An acidic protein surface that also exposes hydrophobic side chains poses a double problem: a binder has to cover the greasy patches without stripping water from carboxylates it cannot pair. The site here, on a DUF306 domain-containing protein from Paracoccaceae, is such a surface, with loops rich in aspartate and glutamate beside strands bearing methionines and aromatic rings. All structures and binding outcomes below are computer predictions, and none has been measured.

The target sequence is: MRPVFYAGIALGLAGNAWADASRFDGTYRINPDHQGCIVGEGDVVGAAFRIADGQLTSIESTCTLANPTNIRDMDAMLFDLECSGEGMEWSDRVFMMKKDDGSLLQVVDGMDFTYPPCTE

The starting binder, an antibody Fv, is: VH: QVHLQQSGAELMKPGASVKISCKATGYNFFARFMEWVKQRPGHGLEWLGEIDTKKGDTHYNEKFKGKATFTTDTSSNTAYMQLSSLTSEDSAVYYCSRLEPMIVEYYWGQGTSVTVSS VL: DIVMTQATPSIPVTPGESVSISCRSNKSLEDSKGKTYLYWFLQRPGQSPRLLIFRASKRSSGVPDRFSGSGSGTAFTLRISRVEAADVGIYFCLQRTEGSATFGAGTKLELK

Predicted structure:
Amino acid sequence: MRPVFYAGIALGLAGNAWADASRFDGTYRINPDHQGCIVGEGDVVGAAFRIADGQLTSIESTCTLANPTNIRDMDAMLFDLECSGEGMEWSDRVFMMKKDDGSLLQVVDGMDFTYPPCTE
Amino acid sequence: QVHLQQSGAELMKPGASVKISCKATGYNFFARFMEWVKQRPGHGLEWLGEIDTKKGDTHYNEKFKGKATFTTDTSSNTAYMQLSSLTSEDSAVYYCSRLEPMIVEYYWGQGTSVTVSS
Amino acid sequence: DIVMTQATPSIPVTPGESVSISCRSNKSLEDSKGKTYLYWFLQRPGQSPRLLIFRASKRSSGVPDRFSGSGSGTAFTLRISRVEAADVGIYFCLQRTEGSATFGAGTKLELK
Repeated sequence: MRPVFYAGIALGLAGNAWADASRFDGTYRINPDHQGCIVGEGDVVGAAFRIADGQLTSIESTCTLANPTNIRDMDAMLFDLECSGEGMEWSDRVFMMKKDDGSLLQVVDGMDFTYPPCTE
Repeated sequence: QVHLQQSGAELMKPGASVKISCKATGYNFFARFMEWVKQRPGHGLEWLGEIDTKKGDTHYNEKFKGKATFTTDTSSNTAYMQLSSLTSEDSAVYYCSRLEPMIVEYYWGQGTSVTVSS
Repeated sequence: DIVMTQATPSIPVTPGESVSISCRSNKSLEDSKGKTYLYWFLQRPGQSPRLLIFRASKRSSGVPDRFSGSGSGTAFTLRISRVEAADVGIYFCLQRTEGSATFGAGTKLELK
């Protein structure tokens, strides 16, 4: 029997899983003690980073959010952050979770960081 | 804020070895590589190389291969540089330094003076 | 092998003057994406170096706008307008390429 009908449905559902990275879209403060939300502008004090289109972008660095793993029921994912900037390349496996107040929790190498959202 | 704290000054005899430490504290989000830099009066700054403080991989300036050896202790967040077979040309101030690429900050230790004399 | 040259070892200045410090490389520092990883540092007497300029022309956090960087390819300039006593020290350029780095020999700025 031909499962043509079910193949179309399964493909559509898989598409939603591939869009999971967009849940982290936003602009976040790198320095929690500074109110600035400036990304990619010249003389930036209290720089921010932006997540959009599967990328994390800061003043001079760009990271791809690669190889996602969804963590069910936690509003969280694992990524390989594949980064470049200032003539350097590096990558780390990171945990990311969107907190109830809109802050981004990142866990990497046994350390945790919380980035407040830019308020608008 | 990242702070790099280096070990104290060393007075050494020719032919000996010395090990200098650099302990990192504070915000360390994308801190990965630690660099080592030599400064002698009249010679400016010389880059000795770097160590990936997570993986332990090293990259040395060819001029200093065999002279400098970099190691790290991840449990104490400390990088080390050992200088071997000391001569008077090794008398210098040695810095550890680290580029944070996300916000483009360059952190420097306070320097460690090594004096080699007979 | 990239060689960085600061041809002028010392520049005497009077406070309030403007000064330019030059740095040259033997090879273009521009990468395939048009980016140039050239840095300027100030080392005041008895202190560690401090970053002033990155990417040839961008000021680091907390650096006054009287410091500006310019240049591309093989020739770079740090300009200091209205020099102050706190600007005394040695200015170094640094290039970074693919996991290696080279400093210029330094240019000492001193009050006359």

Binder residues are marked HC or LC for the heavy or light chain, and unmarked residues belong to the target. Numbering runs sequentially along each chain and follows no antibody scheme.

The first mutant is LC Tyr39→His, in CDR-L1, where the tyrosine hydrogen-bonds to target Glu86. Predicted binding deteriorates relative to the starting design. The mutant cannot be placed reliably on the target, so its contacts are unknown, but the shorter histidine may fail to reach the carboxylate.

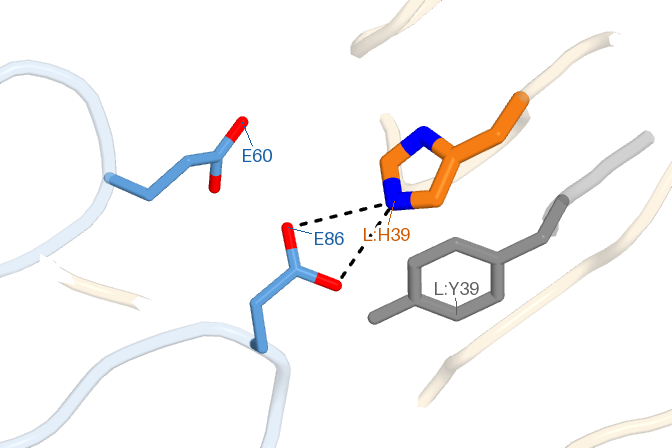
LC Tyr39→His beside target Glu60 and Glu86, with the old side chain in gray, the new one in orange and target residues in blue. Throughout, dashed lines are the polar contacts of just the one model drawn; the text counts only contacts that most of the models share.

HC Tyr27→Phe, LC Tyr37→Phe and LC Phe54→Lys are tried together on the starting design. HC Tyr27 lies against target Phe113, LC Tyr37 against Glu86 and Gly87, and the framework residue LC Phe54 against Glu60. The combination seems to diminish predicted affinity sharply. No dependable structure emerges, and the loss of the tyrosine hydroxyls cannot be separated from the loss of the framework ring.

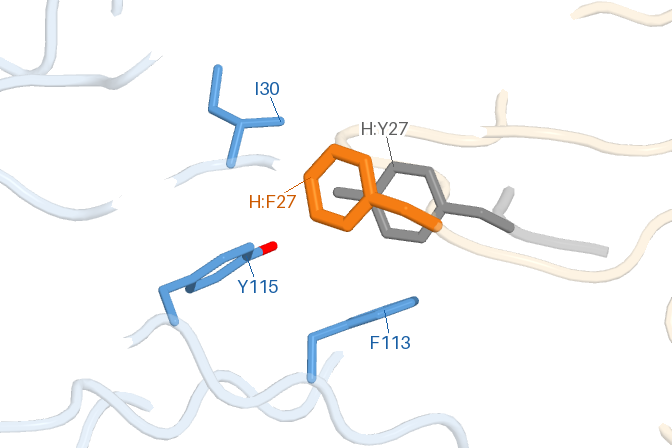
HC Tyr27→Phe with target Ile30, Phe113 and Tyr115.

HC Ala31→Pro changes a CDR-H1 residue that has no lasting contact with the target. It seems that this replacement, placed in the starting design, is favorable to predicted binding. The proline rests on target Met111, and its neighbors adjust: the HC Asn28 backbone hydrogen-bonds to Tyr115, HC Phe29 reaches Ile30, and HC Phe30 trades Trp90 for Val108. Proline restricts the backbone and may hold the loop in a shape that suits this hydrophobic patch. The replacement is carried forward.

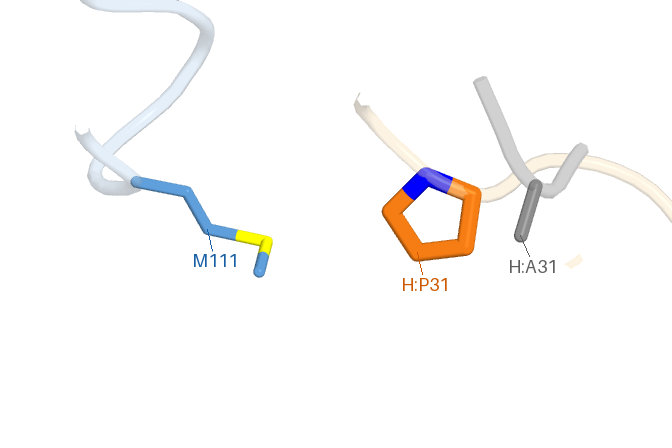
HC Ala31→Pro with target Met111.

The next mutant combines HC Phe29→Asn, HC Pro31→Thr and LC Ser61→Pro. The phenylalanine touches target Ile30 and Tyr115, the proline touches Met111, and the CDR-L2 serine grazes Val45. Modelled binding deteriorates greatly against the best design so far. The binder shifts, with HC Asn29 hydrogen-bonding to Gln106 and Tyr115, HC Thr31 finding no steady partner, and LC Pro61 still grazing Val45. The HC Asn28 backbone bond is lost. A disturbed CDR-H1 is a plausible cause, though no single replacement can be blamed.

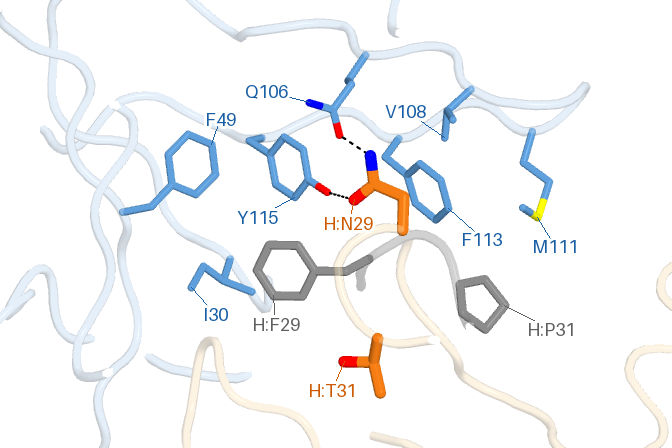
HC Phe29→Asn and HC Pro31→Thr with target Ile30, Gln106, Met111 and Tyr115.

HC Met102→Trp alters a CDR-H3 residue whose side chain meets target Cys63 and Trp90 and whose backbone hydrogen-bonds to Ser58. It seems to diminish computed affinity. The tryptophan keeps these contacts and adds Leu56 and Cys83, so the contacts do not explain the loss. A rigid indole may fit less comfortably than flexible methionine.

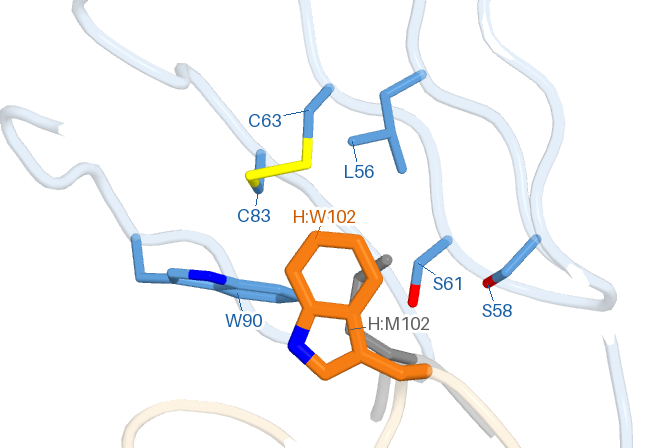
HC Met102→Trp with target Leu56, Ser58, Cys63, Cys83 and Trp90.

HC Asn28→Pro replaces a CDR-H1 residue that leans on target Ile30 and bonds through its backbone to Tyr115. In the best design so far, it appears inconsequential for predicted binding and is not adopted. Proline preserves both interactions, which suggests that the asparagine amide contributes little.

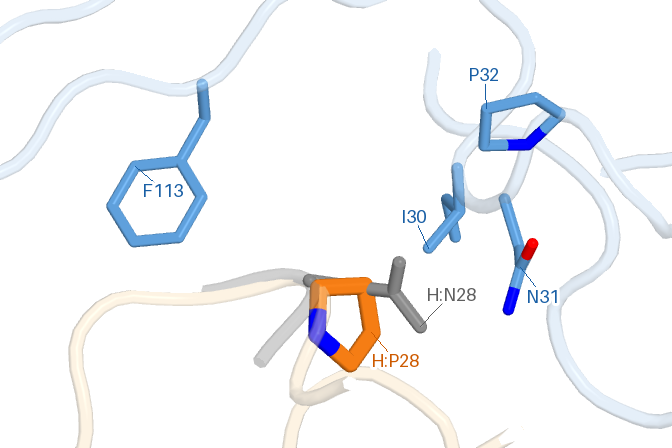
HC Asn28→Pro with target Ile30, Asn31, Pro32 and Phe113.

HC Met102→Phe exchanges the methionine lying against target Cys63 and Trp90 for a phenyl side chain. Predicted binding deteriorates. The ring retains those partners and the backbone bond to Ser58, and also reaches Leu56 and Ser61, while HC Tyr27 leaves Met111 and HC Phe29 leaves Ile30. As with tryptophan, accommodating a rigid ring may cost more than its added contacts return.

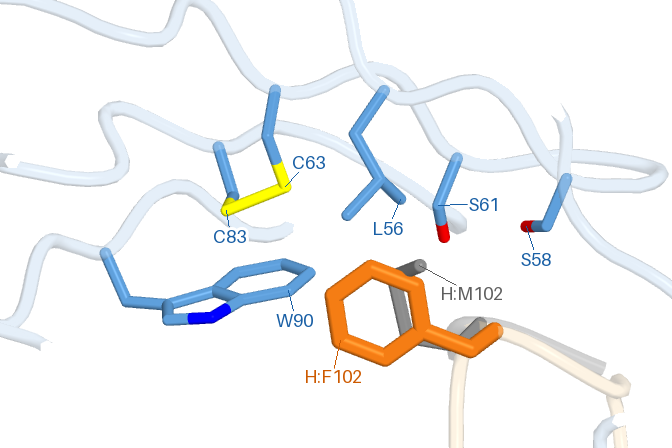
HC Met102→Phe with target Leu56, Ser58, Ser61, Cys63 and Trp90.

HC Asn28→Pro returns alongside HC Phe30→Ala and HC Val104→Met. The asparagine contacts target Ile30 and Tyr115, the phenylalanine spans Val108, Asp109, Met111 and Phe113, and the CDR-H3 valine sits against Glu60 and Glu86. The set seems to enhance predicted affinity greatly, and all three join HC Pro31 in the best design so far.

HC Pro28 now also touches target Pro32, HC Ala30 keeps only Val108, and HC Met104 extends to Ile59. HC Lys54 gains a salt bridge to Asp109 and HC Pro101 a backbone-to-backbone hydrogen bond with Glu60, although HC Pro31 leaves Met111. Removing the ring may open Asp109 to the lysine, while methionine may fill space that valine cannot. HC Asn28→Pro is neutral alone, so the gain probably needs at least one of the other replacements, but their shares are unknown.

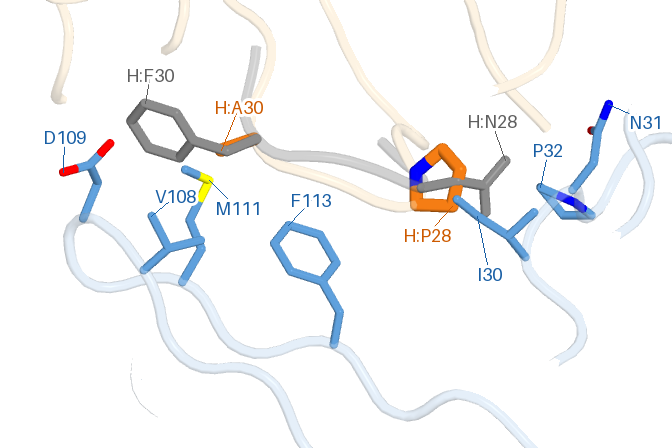
HC Phe30→Ala and HC Asn28→Pro with target Ile30, Pro32, Val108, Asp109, Met111 and Phe113.

LC Tyr39→Trp replaces the tyrosine that now both presses against target Glu86 and hydrogen-bonds to it. It seems that this change is strongly unfavorable to modelled binding. The indole still touches Glu86 but makes no hydrogen bond, suggesting that aromatic contact cannot stand in for a well-placed hydroxyl.

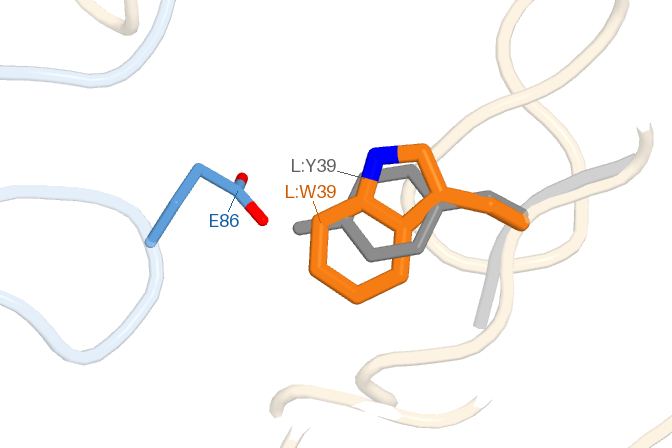
LC Tyr39→Trp with target Glu86.

HC Arg32→Tyr changes a CDR-H1 arginine that lies on target Trp90, hydrogen-bonds to the Ser91 backbone and forms a salt bridge with Asp92. Computed binding deteriorates. The tyrosine touches Met111 instead, and the bond from HC Pro28 to Tyr115 and the contact of HC Phe33 with Met88 disappear. A neutral ring probably cannot replace the charged, hydrogen-donating guanidinium along this strand.

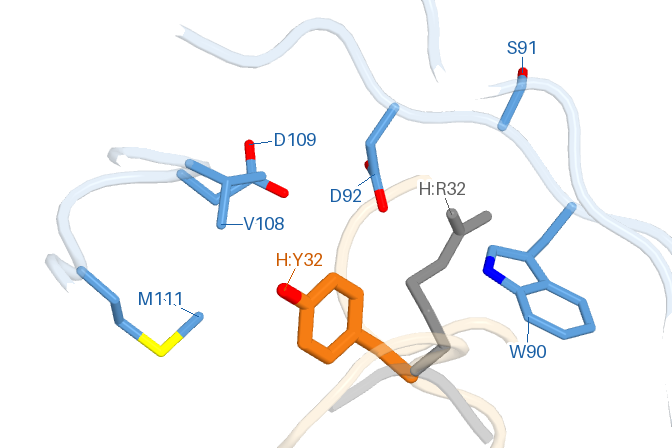
HC Arg32→Tyr with target Trp90, Ser91, Asp92 and Met111.

HC Phe29→Val, at a position resting on target Ile30, seems to diminish predicted affinity. The valine only brushes Ile30, Phe113 and Tyr115. Although hydrophobic, it is probably too short to settle onto this patch.

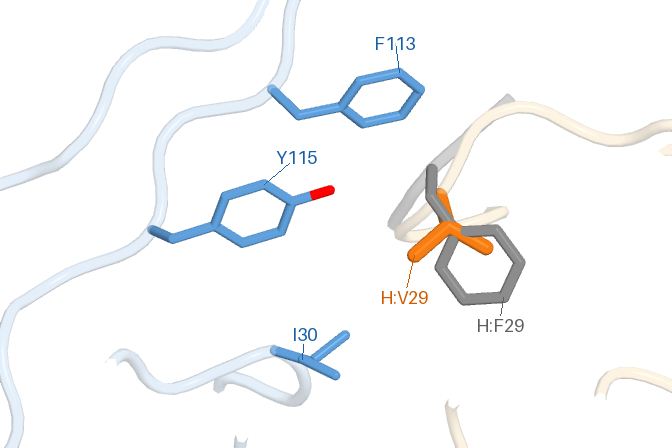
HC Phe29→Val with target Ile30, Phe113 and Tyr115.

LC Tyr39→Asp puts aspartate in place of the tyrosine bonded to target Glu86. Predicted binding deteriorates severely. The hydrogen bond is gone and the new carboxylate sits close to that of Glu86, so repulsion likely compounds the loss of the donor.

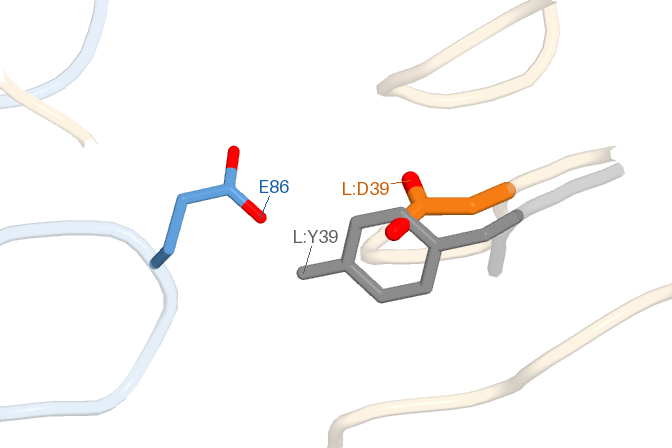
LC Tyr39→Asp with target Glu86.

Another mutant carries HC Arg32→Thr, HC Tyr107→Asn and LC Ser61→Arg. Beforehand, the arginine engages target Trp90, Ser91 and Asp92, the CDR-H3 tyrosine hydrogen-bonds to Asp33, and the serine touches His34 and bonds to the Val44 backbone. Together the replacements seem to diminish expected affinity greatly. HC Thr32 touches only Met88, HC Asn107 has no stable partner, and LC Arg61 bonds to the Val45 backbone. Losing the links to Asp92 and Asp33 may be responsible, but the individual effects are unresolved.

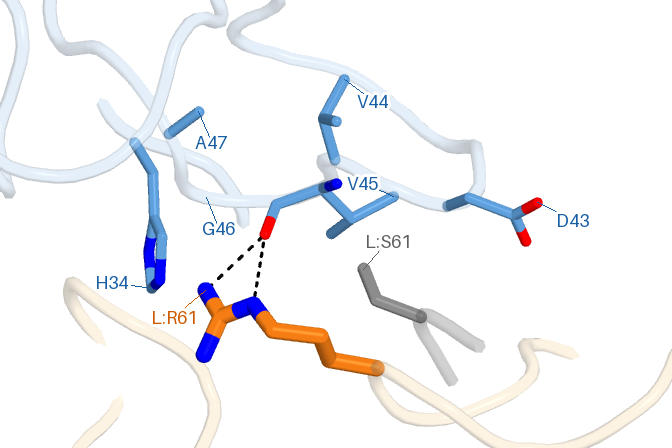
LC Ser61→Arg with target His34, Asp43, Val44 and Val45.

HC Ile103→Arg is combined with LC Arg55→Pro and LC Arg59→Ser. The CDR-H3 isoleucine sits against target Ile30 and Asn31, and the CDR-L2 arginines form salt bridges with Glu60 and Asp43, respectively. In the best design so far, the set appears highly unfavorable to predicted binding. The complex is too uncertain to read contacts from. Neither proline nor serine can keep a salt bridge, and arginine may suit the isoleucine's site poorly, so any of the three could contribute.

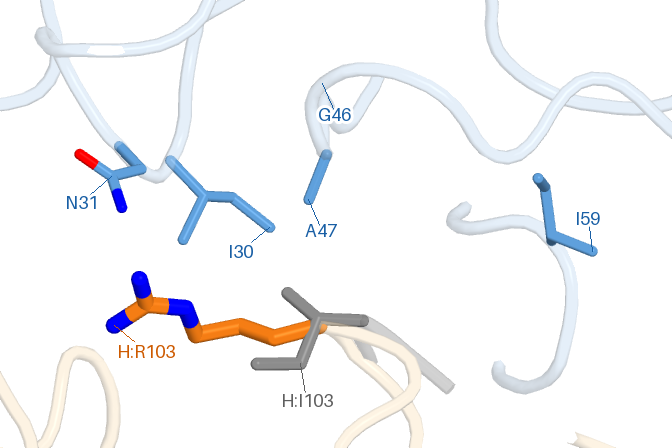
HC Ile103→Arg with target Ile30, Asn31 and Ile59.

HC Met104→Lys changes the residue lying against target Ile59, Glu60 and Glu86. Modelled binding deteriorates sharply, even though the lysine forms a salt bridge with Glu86 and hydrogen bonds to Ser61 and the Ile59 backbone. HC Pro101 meanwhile exchanges its backbone bond with Glu60 for one with Ser61. The new polar contacts may not repay the cost of dehydrating an ammonium group where valine and methionine both fit.

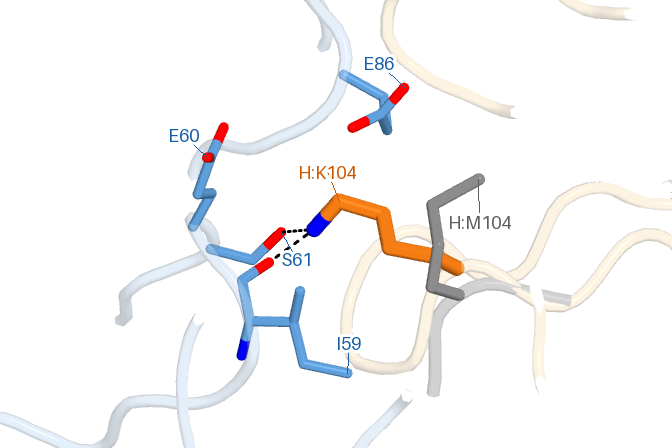
HC Met104→Lys with target Ile59, Glu60, Ser61 and Glu86.

HC Ile103→Leu moves the branch point of the side chain touching target Ile30 and Asn31. It seems to diminish predicted affinity. Leucine keeps Ile30 but loses Asn31, and neighboring HC Met102 loses its backbone bond to Ser58. Isoleucine's β-branch may help set the shape of this part of CDR-H3.

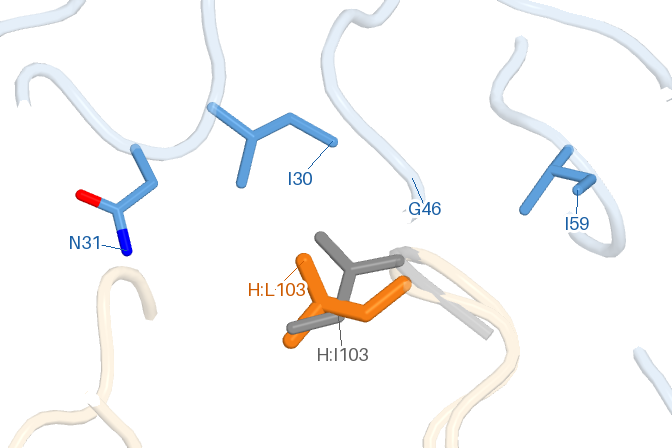
HC Ile103→Leu with target Ile30, Asn31, Gly46 and Ile59.

The best design overall carries HC Asn28→Pro, HC Phe30→Ala, HC Ala31→Pro and HC Val104→Met with an unchanged light chain. It is predicted to bind far better than the starting design, and its interface is modelled with confidence.

Its sequence is: VH: QVHLQQSGAELMKPGASVKISCKATGYPFAPRFMEWVKQRPGHGLEWLGEIDTKKGDTHYNEKFKGKATFTTDTSSNTAYMQLSSLTSEDSAVYYCSRLEPMIMEYYWGQGTSVTVSS VL: DIVMTQATPSIPVTPGESVSISCRSNKSLEDSKGKTYLYWFLQRPGQSPRLLIFRASKRSSGVPDRFSGSGSGTAFTLRISRVEAADVGIYFCLQRTEGSATFGAGTKLELK

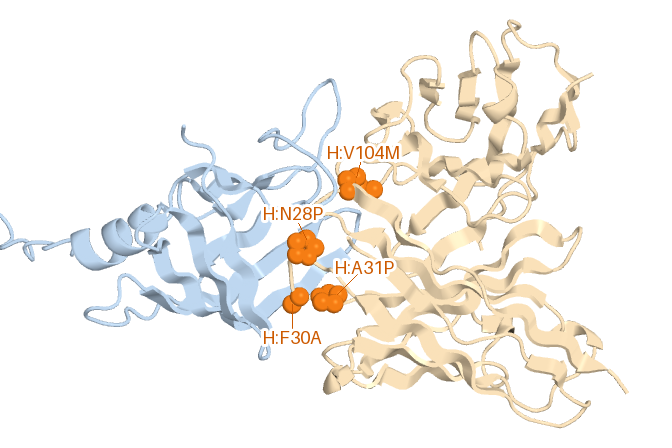
The whole final complex, with the target in pale blue, the binder in pale orange and side chains that differ from the start as orange spheres.

Against this target, the predictions favor well-placed partners for the acidic residues. The clearest cases are tyrosine at LC 39, donating a hydrogen bond to Glu86, and arginine at HC 32, pairing with Asp92. HC Lys54 also pairs with Asp92 and Asp109, LC Arg55 and LC Lys58 with Glu60, LC Arg59 with Asp43, and HC Tyr107 with Asp33, though none of these is tested alone.

Between these polar contacts, the predictions favor nonpolar side chains of particular shapes. In CDR-H3, HC Pro101 lies across target Glu86, Met88 and Trp90, followed by flexible methionine at HC 102, β-branched isoleucine at HC 103 and an uncharged residue such as methionine at HC 104. CDR-H1 does best with a large hydrophobic ring at HC 29 and proline at HC 31, while the benefit of HC Pro28, HC Ala30 and HC Met104 is seen only as a set. The predictions argue against histidine, tryptophan or aspartate at LC 39, tyrosine at HC 32, valine at HC 29, aromatic rings at HC 102, leucine at HC 103 and lysine at HC 104, even where the replacement adds contacts or a salt bridge.